How does a protein grip a surface where greasy side chains lie among charged ones, next to a strand whose backbone needs hydrogen-bond partners? This site on ferrous iron transport protein A, from a Calditrichota bacterium, poses that problem for our nanobody. Every structure and outcome here is a computed prediction, with no experiment behind it.

The target sequence: MKTLNDLKPGEKATICGFADRDADMAYLMELGMMEGTTVTFVKSAPLGDPIEIDVRGYHLSLRRSRARAIQVAG

The starting nanobody: EVQLVESGGGLVQAGESLRLSCAASGSIPSDKVMGWYRQPPGKQREGVAAIFSDGSFAYAESVKGRFAISKANAKNTVYLQMNSLRPEDTAVYYCKVMQLGRSYWGQGTQVTVSS

Backbone model:
Amino acid sequence: MKTLNDLKPGEKATICGFADRDADMAYLMELGMMEGTTVTFVKSAPLGDPIEIDVRGYHLSLRRSRARAIQVAG
Amino acid sequence: EVQLVESGGGLVQAGESLRLSCAASGSIPSDKVMGWYRQPPGKQREGVAAIFSDGSFAYAESVKGRFAISKANAKNTVYLQMNSLRPEDTAVYYCKVMQLGRSYWGQGTQVTVSS
Repeated sequence: MKTLNDLKPGEKATICGFADRDADMAYLMELGMMEGTTVTFVKSAPLGDPIEIDVRGYHLSLRRSRARAIQVAG
Repeated sequence: EVQLVESGGGLVQAGESLRLSCAASGSIPSDKVMGWYRQPPGKQREGVAAIFSDGSFAYAESVKGRFAISKANAKNTVYLQMNSLRPEDTAVYYCKVMQLGRSYWGQGTQVTVSS
């Protein structure tokens, strides 16, 4: 299953699912990070984690463990 | 029962800085997400910044590079450092805490930025 963790800088993808439904994920969904939403991988930090994502007017710094729980198509 | 108390709002000139604090009273599990929303005059409430239980964070595009969120876990307190303030940042700022199954909101603190 392809996830946000598998994207490369500049790559866009569409969210198609979530592996976990904890409070952090629920908060992200309130900000608009939902199935059908397009996300852009911006870059990774110098040590490879966290990653920076743009989605719906928000800039996110996500741990790769969180990114693995967000499934994408694209 | 959990109550959130915001502080640090006020009237400032454009270009100045403010630091908002939100202290939680009561018992909150460590696996919580904390953040800030704001409601500009005549507009709907919008997300500003959040810091997640795993250290992930989010910022609205309009505040990235100017605002910084942080937390002091030992004090159950979240902060919002607001630099290079602009008149469009004028709003009531609300603290929010979310844990699985529950959300808590503060009373709001007014931030007014004059030209």

Numbering runs sequentially along each chain, without an antibody scheme. The nanobody covers the target helix bearing Asp24, Tyr27 and Glu30, while its CDR2 pairs with the target strand at His59 and Ser61. Each round alters the best design so far, called the reference.

Binder Ser53 hydrogen-bonds to target Asp24 through both backbone and side chain. Might S53P be expected to bind more poorly? Yes, far poorer binding is expected. No reliable pose emerges, plausibly because proline has neither an amide hydrogen nor a hydroxyl to offer the carboxylate.

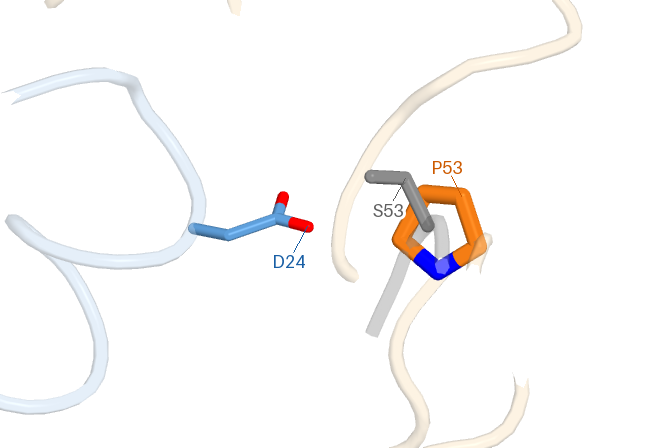
S53P beside target Asp24, with the old side chain gray, the new one orange and the target blue. The close-ups each come from a single predicted structure, whose polar contacts are dashed; a bond that most other predictions lack is treated as absent in the text.

Binder Tyr59 pairs its backbone with target His59, and binder Met98 rests against target Ala26, Tyr27 and Glu30. Do Y59D and M98W make a weaker binder? Yes, a much weaker one is predicted. The tryptophan hydrogen-bonds to Glu30, but binder Tyr37 and Lys96 lose touch with Tyr27. Crowding may contribute, though either substitution could be responsible.

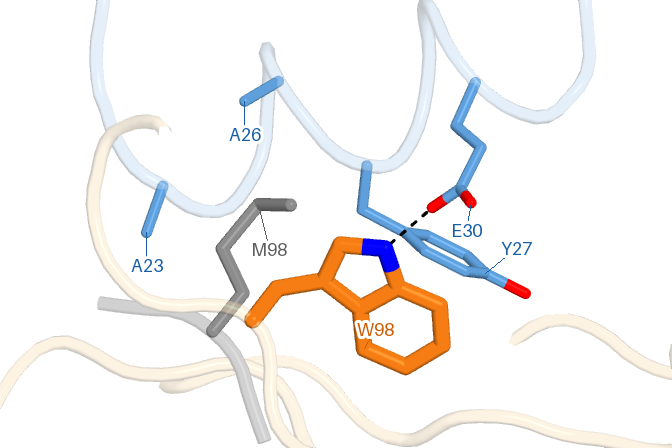
M98W with target Ala23, Ala26, Tyr27 and Glu30.

Binder Ser56 touches target Leu62 and hydrogen-bonds to the backbone of target Arg63. Could S56D tighten the hold? No, the predicted hold is far looser, with no convincing pose. Aspartate is larger, charged and unable to donate that hydrogen bond, and any of these might matter.

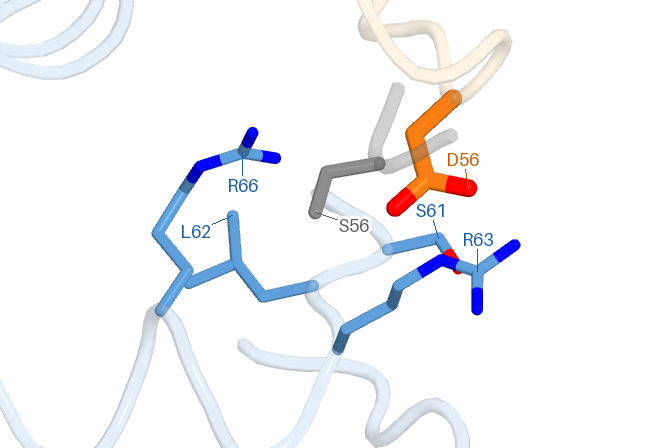
S56D with target Ser61, Leu62, Arg63 and Arg66.

Binder Ala58 sits against target Leu60. Might A58Q bind more poorly? Yes, it should bind much more poorly. The complex cannot be modelled with confidence, which suggests that a long polar side chain fits badly where a methyl group sat.

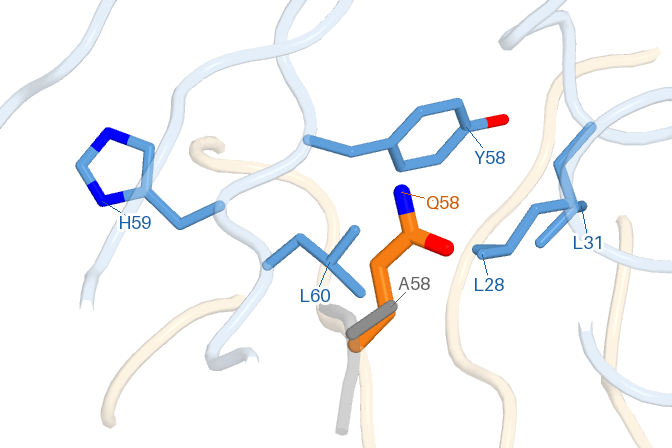
A58Q with target Leu28, Leu31, Tyr58, His59 and Leu60.

Binder Phe57 lies against target Ser61, and their backbones share a hydrogen bond. Does F57E weaken binding? Yes, weaker binding is predicted. The backbone bond survives but the packing disappears, so the ring probably adds something that strand pairing alone cannot.

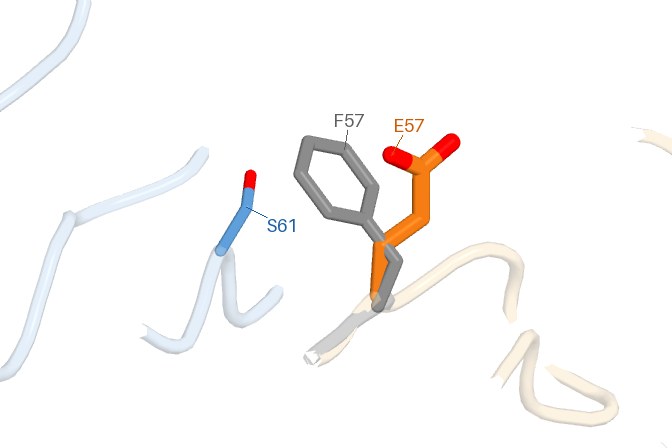
F57E beside target Ser61.

Binder Val33, in CDR1, touches target Tyr27, while binder Phe57 covers target Ser61. Could V33F with F57Q give a tighter hold? No, a far looser one is computed. Without a dependable pose, we cannot separate possible crowding at the helix from loss of the ring at the strand.

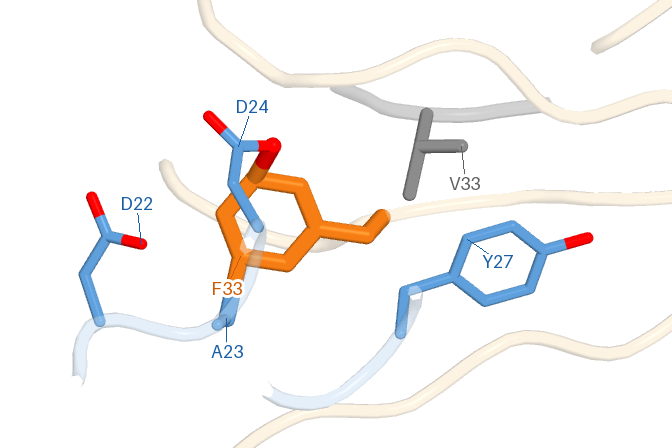
V33F with target Asp22, Ala23, Asp24 and Tyr27.

Suppose binder Phe57, on target Ser61, becomes tryptophan. Might F57W bind more poorly? No, it should bind better, and it becomes the reference. Trp57 keeps the backbone bond and spreads across target Glu52, His59, Leu60 and Ser61. The broader ring apparently outweighs the loss of binder Asp54's salt bridge to target Arg66 and binder Ser56's shift from target Leu62 and Arg63 to Ser61.

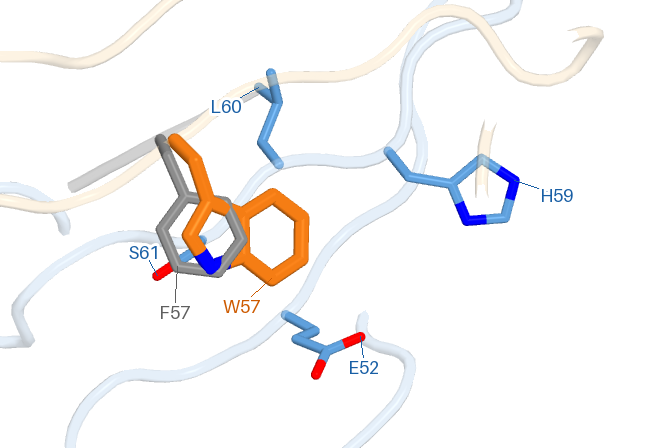
F57W with target Glu52, His59, Leu60 and Ser61.

Binder Lys96, in CDR3, leans on target Tyr27 and forms a salt bridge with target Glu30. Does K96G make a weaker binder? Yes, the prediction is far weaker, and no trustworthy pose remains. Glycine removes both charge and packing, and may also loosen the backbone.

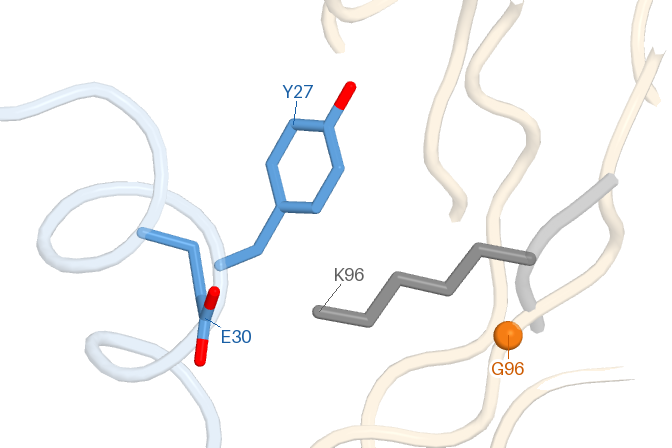
K96G with target Tyr27 and Glu30.

Binder Tyr59 holds target His59 through its backbone. Could Y59L tighten the grip? No, a looser grip is predicted. That bond persists and binder Asp54 and Ser56 recover their earlier contacts, but binder Trp57 leaves target Glu52 and Leu60. Perhaps the tyrosine helps position the tryptophan.

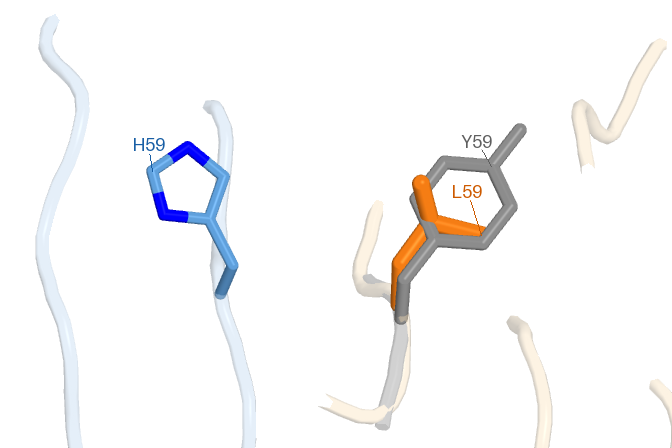
Y59L beside target His59.

Binder Phe52 covers target Asp24, Tyr27 and Leu28, while binder Tyr59 pairs with the strand. Might F52V with Y59H bind more poorly? Yes, much poorer binding is expected. The new histidine touches target His59, but the valine falls short of Tyr27, and binder Trp57 again loses target Glu52 and Leu60. Thinner packing on both helix and strand is a likely cause.

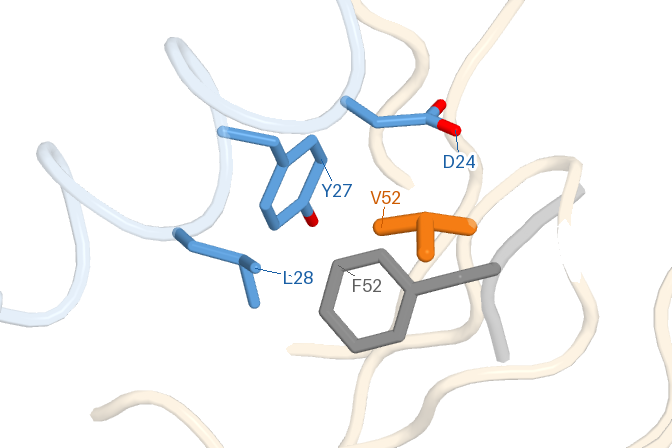
F52V with target Asp24, Tyr27 and Leu28.

Binder Val33 meets target Tyr27, and binder Tyr59 meets target His59. Do V33I and Y59H weaken binding? Yes, greatly, by prediction. Isoleucine also reaches target Ala23 and Asp24, yet binder Trp57 loses target Glu52. Added contacts need not help, although we cannot assign the damage to one substitution.

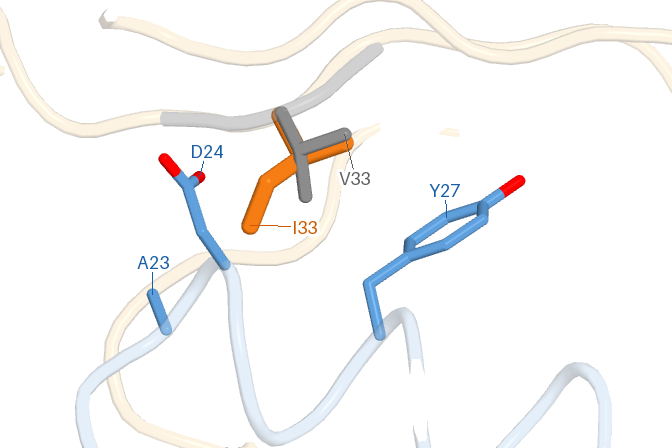
V33I with target Ala23, Asp24 and Tyr27.

In the reference, binder Met98 lies on target Ala26 and Tyr27. Could M98Y give a tighter hold? No, the modelled hold is looser. Tyrosine keeps both partners and adds target Ala23, so the contacts do not readily explain the decline.

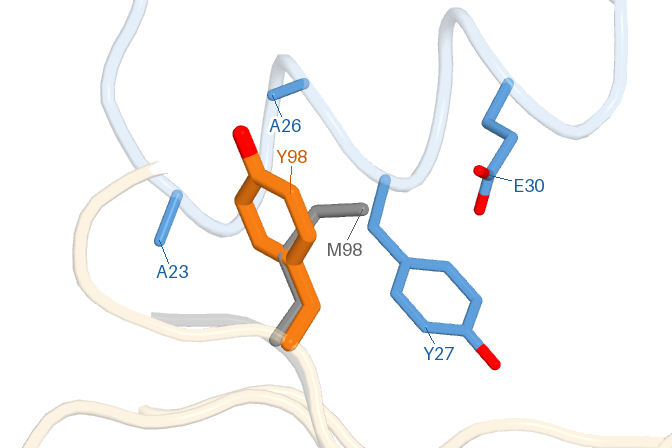
M98Y with target Ala23, Ala26, Tyr27 and Glu30.

Binder Phe52 sits on target Asp24, Tyr27 and Leu28, and binder Ser56 on target Ser61. Do F52M and S56G make a weaker binder? No, a stronger one is predicted, and both join F57W in the reference. Methionine keeps the ring's partners and reaches target Leu62, while glycine only grazes Ser61. Binder Asp54 regains its salt bridge to target Arg66 and adds a backbone bond to Asp24, though binder Tyr37 and Lys96 come off Tyr27. Flexibility may let CDR2 settle between helix and strand, but the credit belongs to the pair.

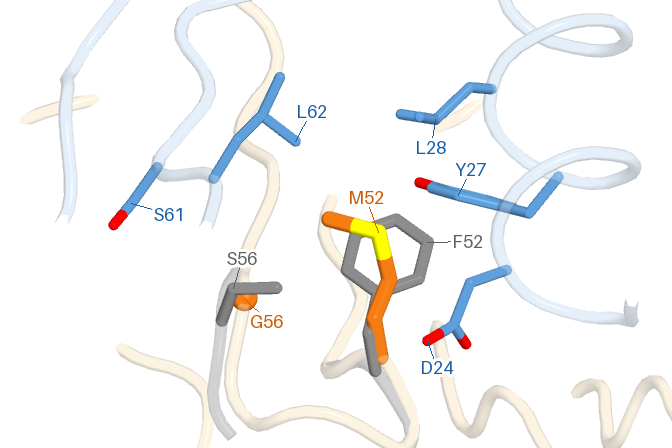
F52M and S56G with target Asp24, Tyr27, Leu28, Ser61 and Leu62.

Binder Val33 now touches target Ala23, Asp24 and Tyr27, and binder Tyr59 still pairs with target His59. Might V33Q with Y59S bind more poorly? Yes, far poorer binding is expected. Glutamine gains a hydrogen bond to Asp24, but binder Met52 loses target Tyr27 and Leu62, and binder Trp57 loses target Glu52. The new bond seemingly cannot repay the lost packing.

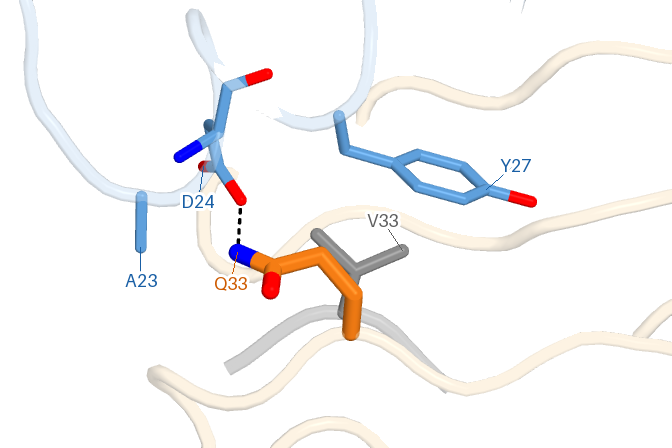
V33Q with target Ala23, Asp24 and Tyr27.

Binder Ala58 now rests on target Tyr27, next to binder Tyr59's backbone bond with target His59. Could A58G with Y59R tighten the hold? No, it is predicted to loosen. The backbone bond stays, but glycine scarcely reaches the target and binder Trp57 slips off target Glu52. Either loss might account for it.

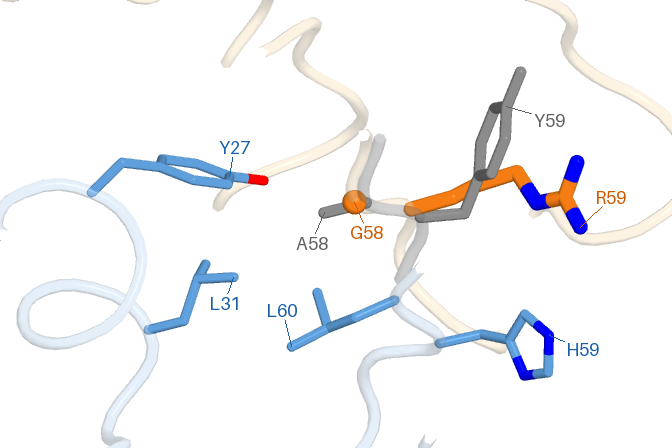
A58G and Y59R with target Tyr27, Leu31, His59 and Leu60.

Binder Lys32 brushes target Ala23 and Asp24. Binder Asp54 touches target Arg63, bridges to target Arg66 and makes a backbone bond to Asp24, whose negative charge lies close to its own. Might K32S with D54F bind more poorly? No, binding should be similar, and the reference stays. Serine makes no lasting contact, while phenylalanine lies against Arg66. That packing and relief from repulsion may offset the lost polar bonds.

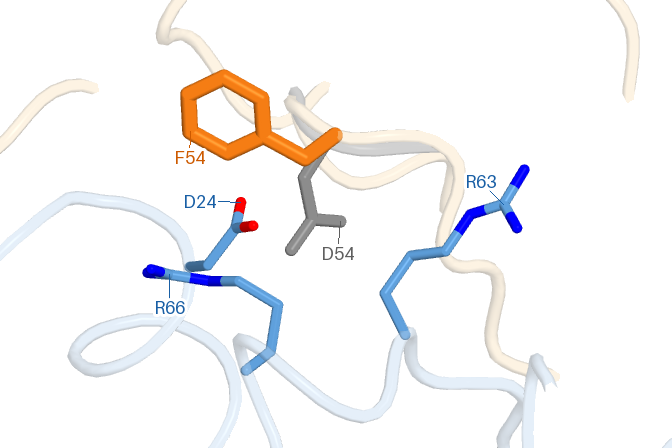
D54F with target Asp24, Arg63 and Arg66.

Binder Trp57 spans target Glu52, His59, Leu60 and Ser61, and binder Met98 touches target Ala26 and Tyr27. Do W57L and M98F weaken binding? Yes, the computed binding is weaker. Phenylalanine adds target Ala23, but leucine retains only the backbone bond to Ser61. Lost strand coverage is a plausible cause, though the ring at 98 may also cost something.

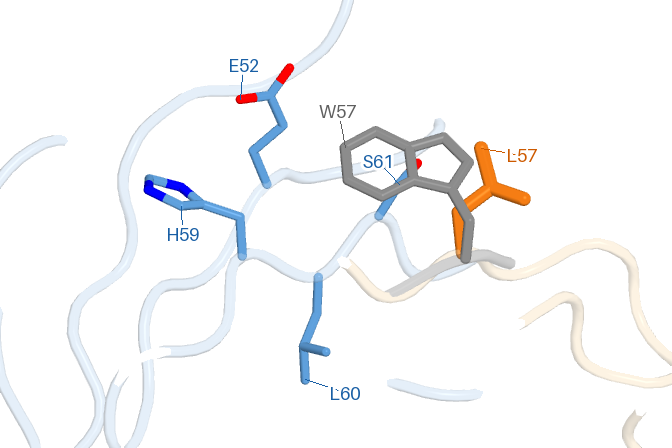
W57L with target Glu52, His59, Leu60 and Ser61.

Now take binder Trp57 alone, spread over that same patch. Could W57Q give a tighter hold? No, a far looser one is predicted. Glutamine keeps just the backbone bond, and binder Met52 and Ala58 lose target Tyr27. The indole therefore seems to support packing beyond its own contacts.

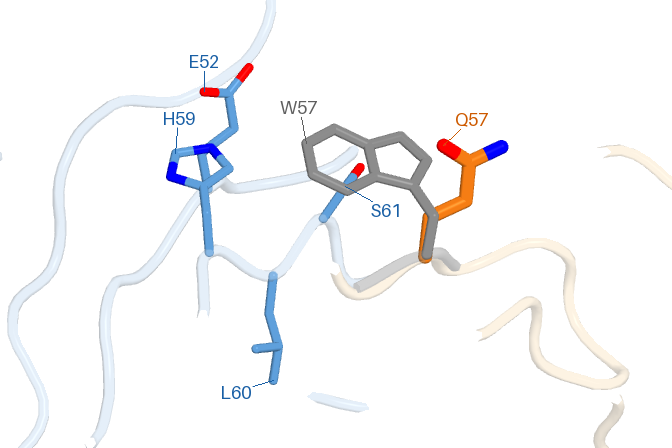
W57Q with target Glu52, His59, Leu60 and Ser61.

The best design carries F52M, S56G and F57W. It has a confidently modelled interface and is predicted to bind far better than the starting nanobody.

Its sequence: EVQLVESGGGLVQAGESLRLSCAASGSIPSDKVMGWYRQPPGKQREGVAAIMSDGGWAYAESVKGRFAISKANAKNTVYLQMNSLRPEDTAVYYCKVMQLGRSYWGQGTQVTVSS

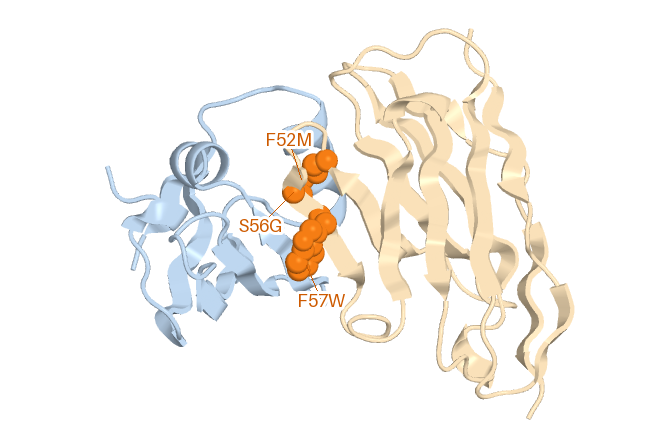
The whole final complex, target pale blue and binder pale orange, with the substitutions F52M, S56G and F57W as orange spheres.

So what does this target want? Along its strand, the predictions favor backbone pairing reinforced by a broad aromatic side chain at binder position 57, with tryptophan the best of those tried. They also favor keeping binder Tyr59, since every variant replacing it fares worse. Between helix and strand, they favor flexible, hydrophobic Met52 together with Gly56, and small Ala58.

Against the helix, the predictions favor binder Ser53 donating hydrogen bonds to target Asp24 and positively charged binder Lys96 facing target Glu30, with binder Val33 and Met98 supplying modest hydrophobic cover for target Tyr27. Binder position 54 appears more tolerant. They disfavor proline at binder position 53, aspartate at 56, glutamate or glutamine at 57, glutamine at 58, glycine at 96 and aromatic rings at 98, although only tyrosine is tested alone there.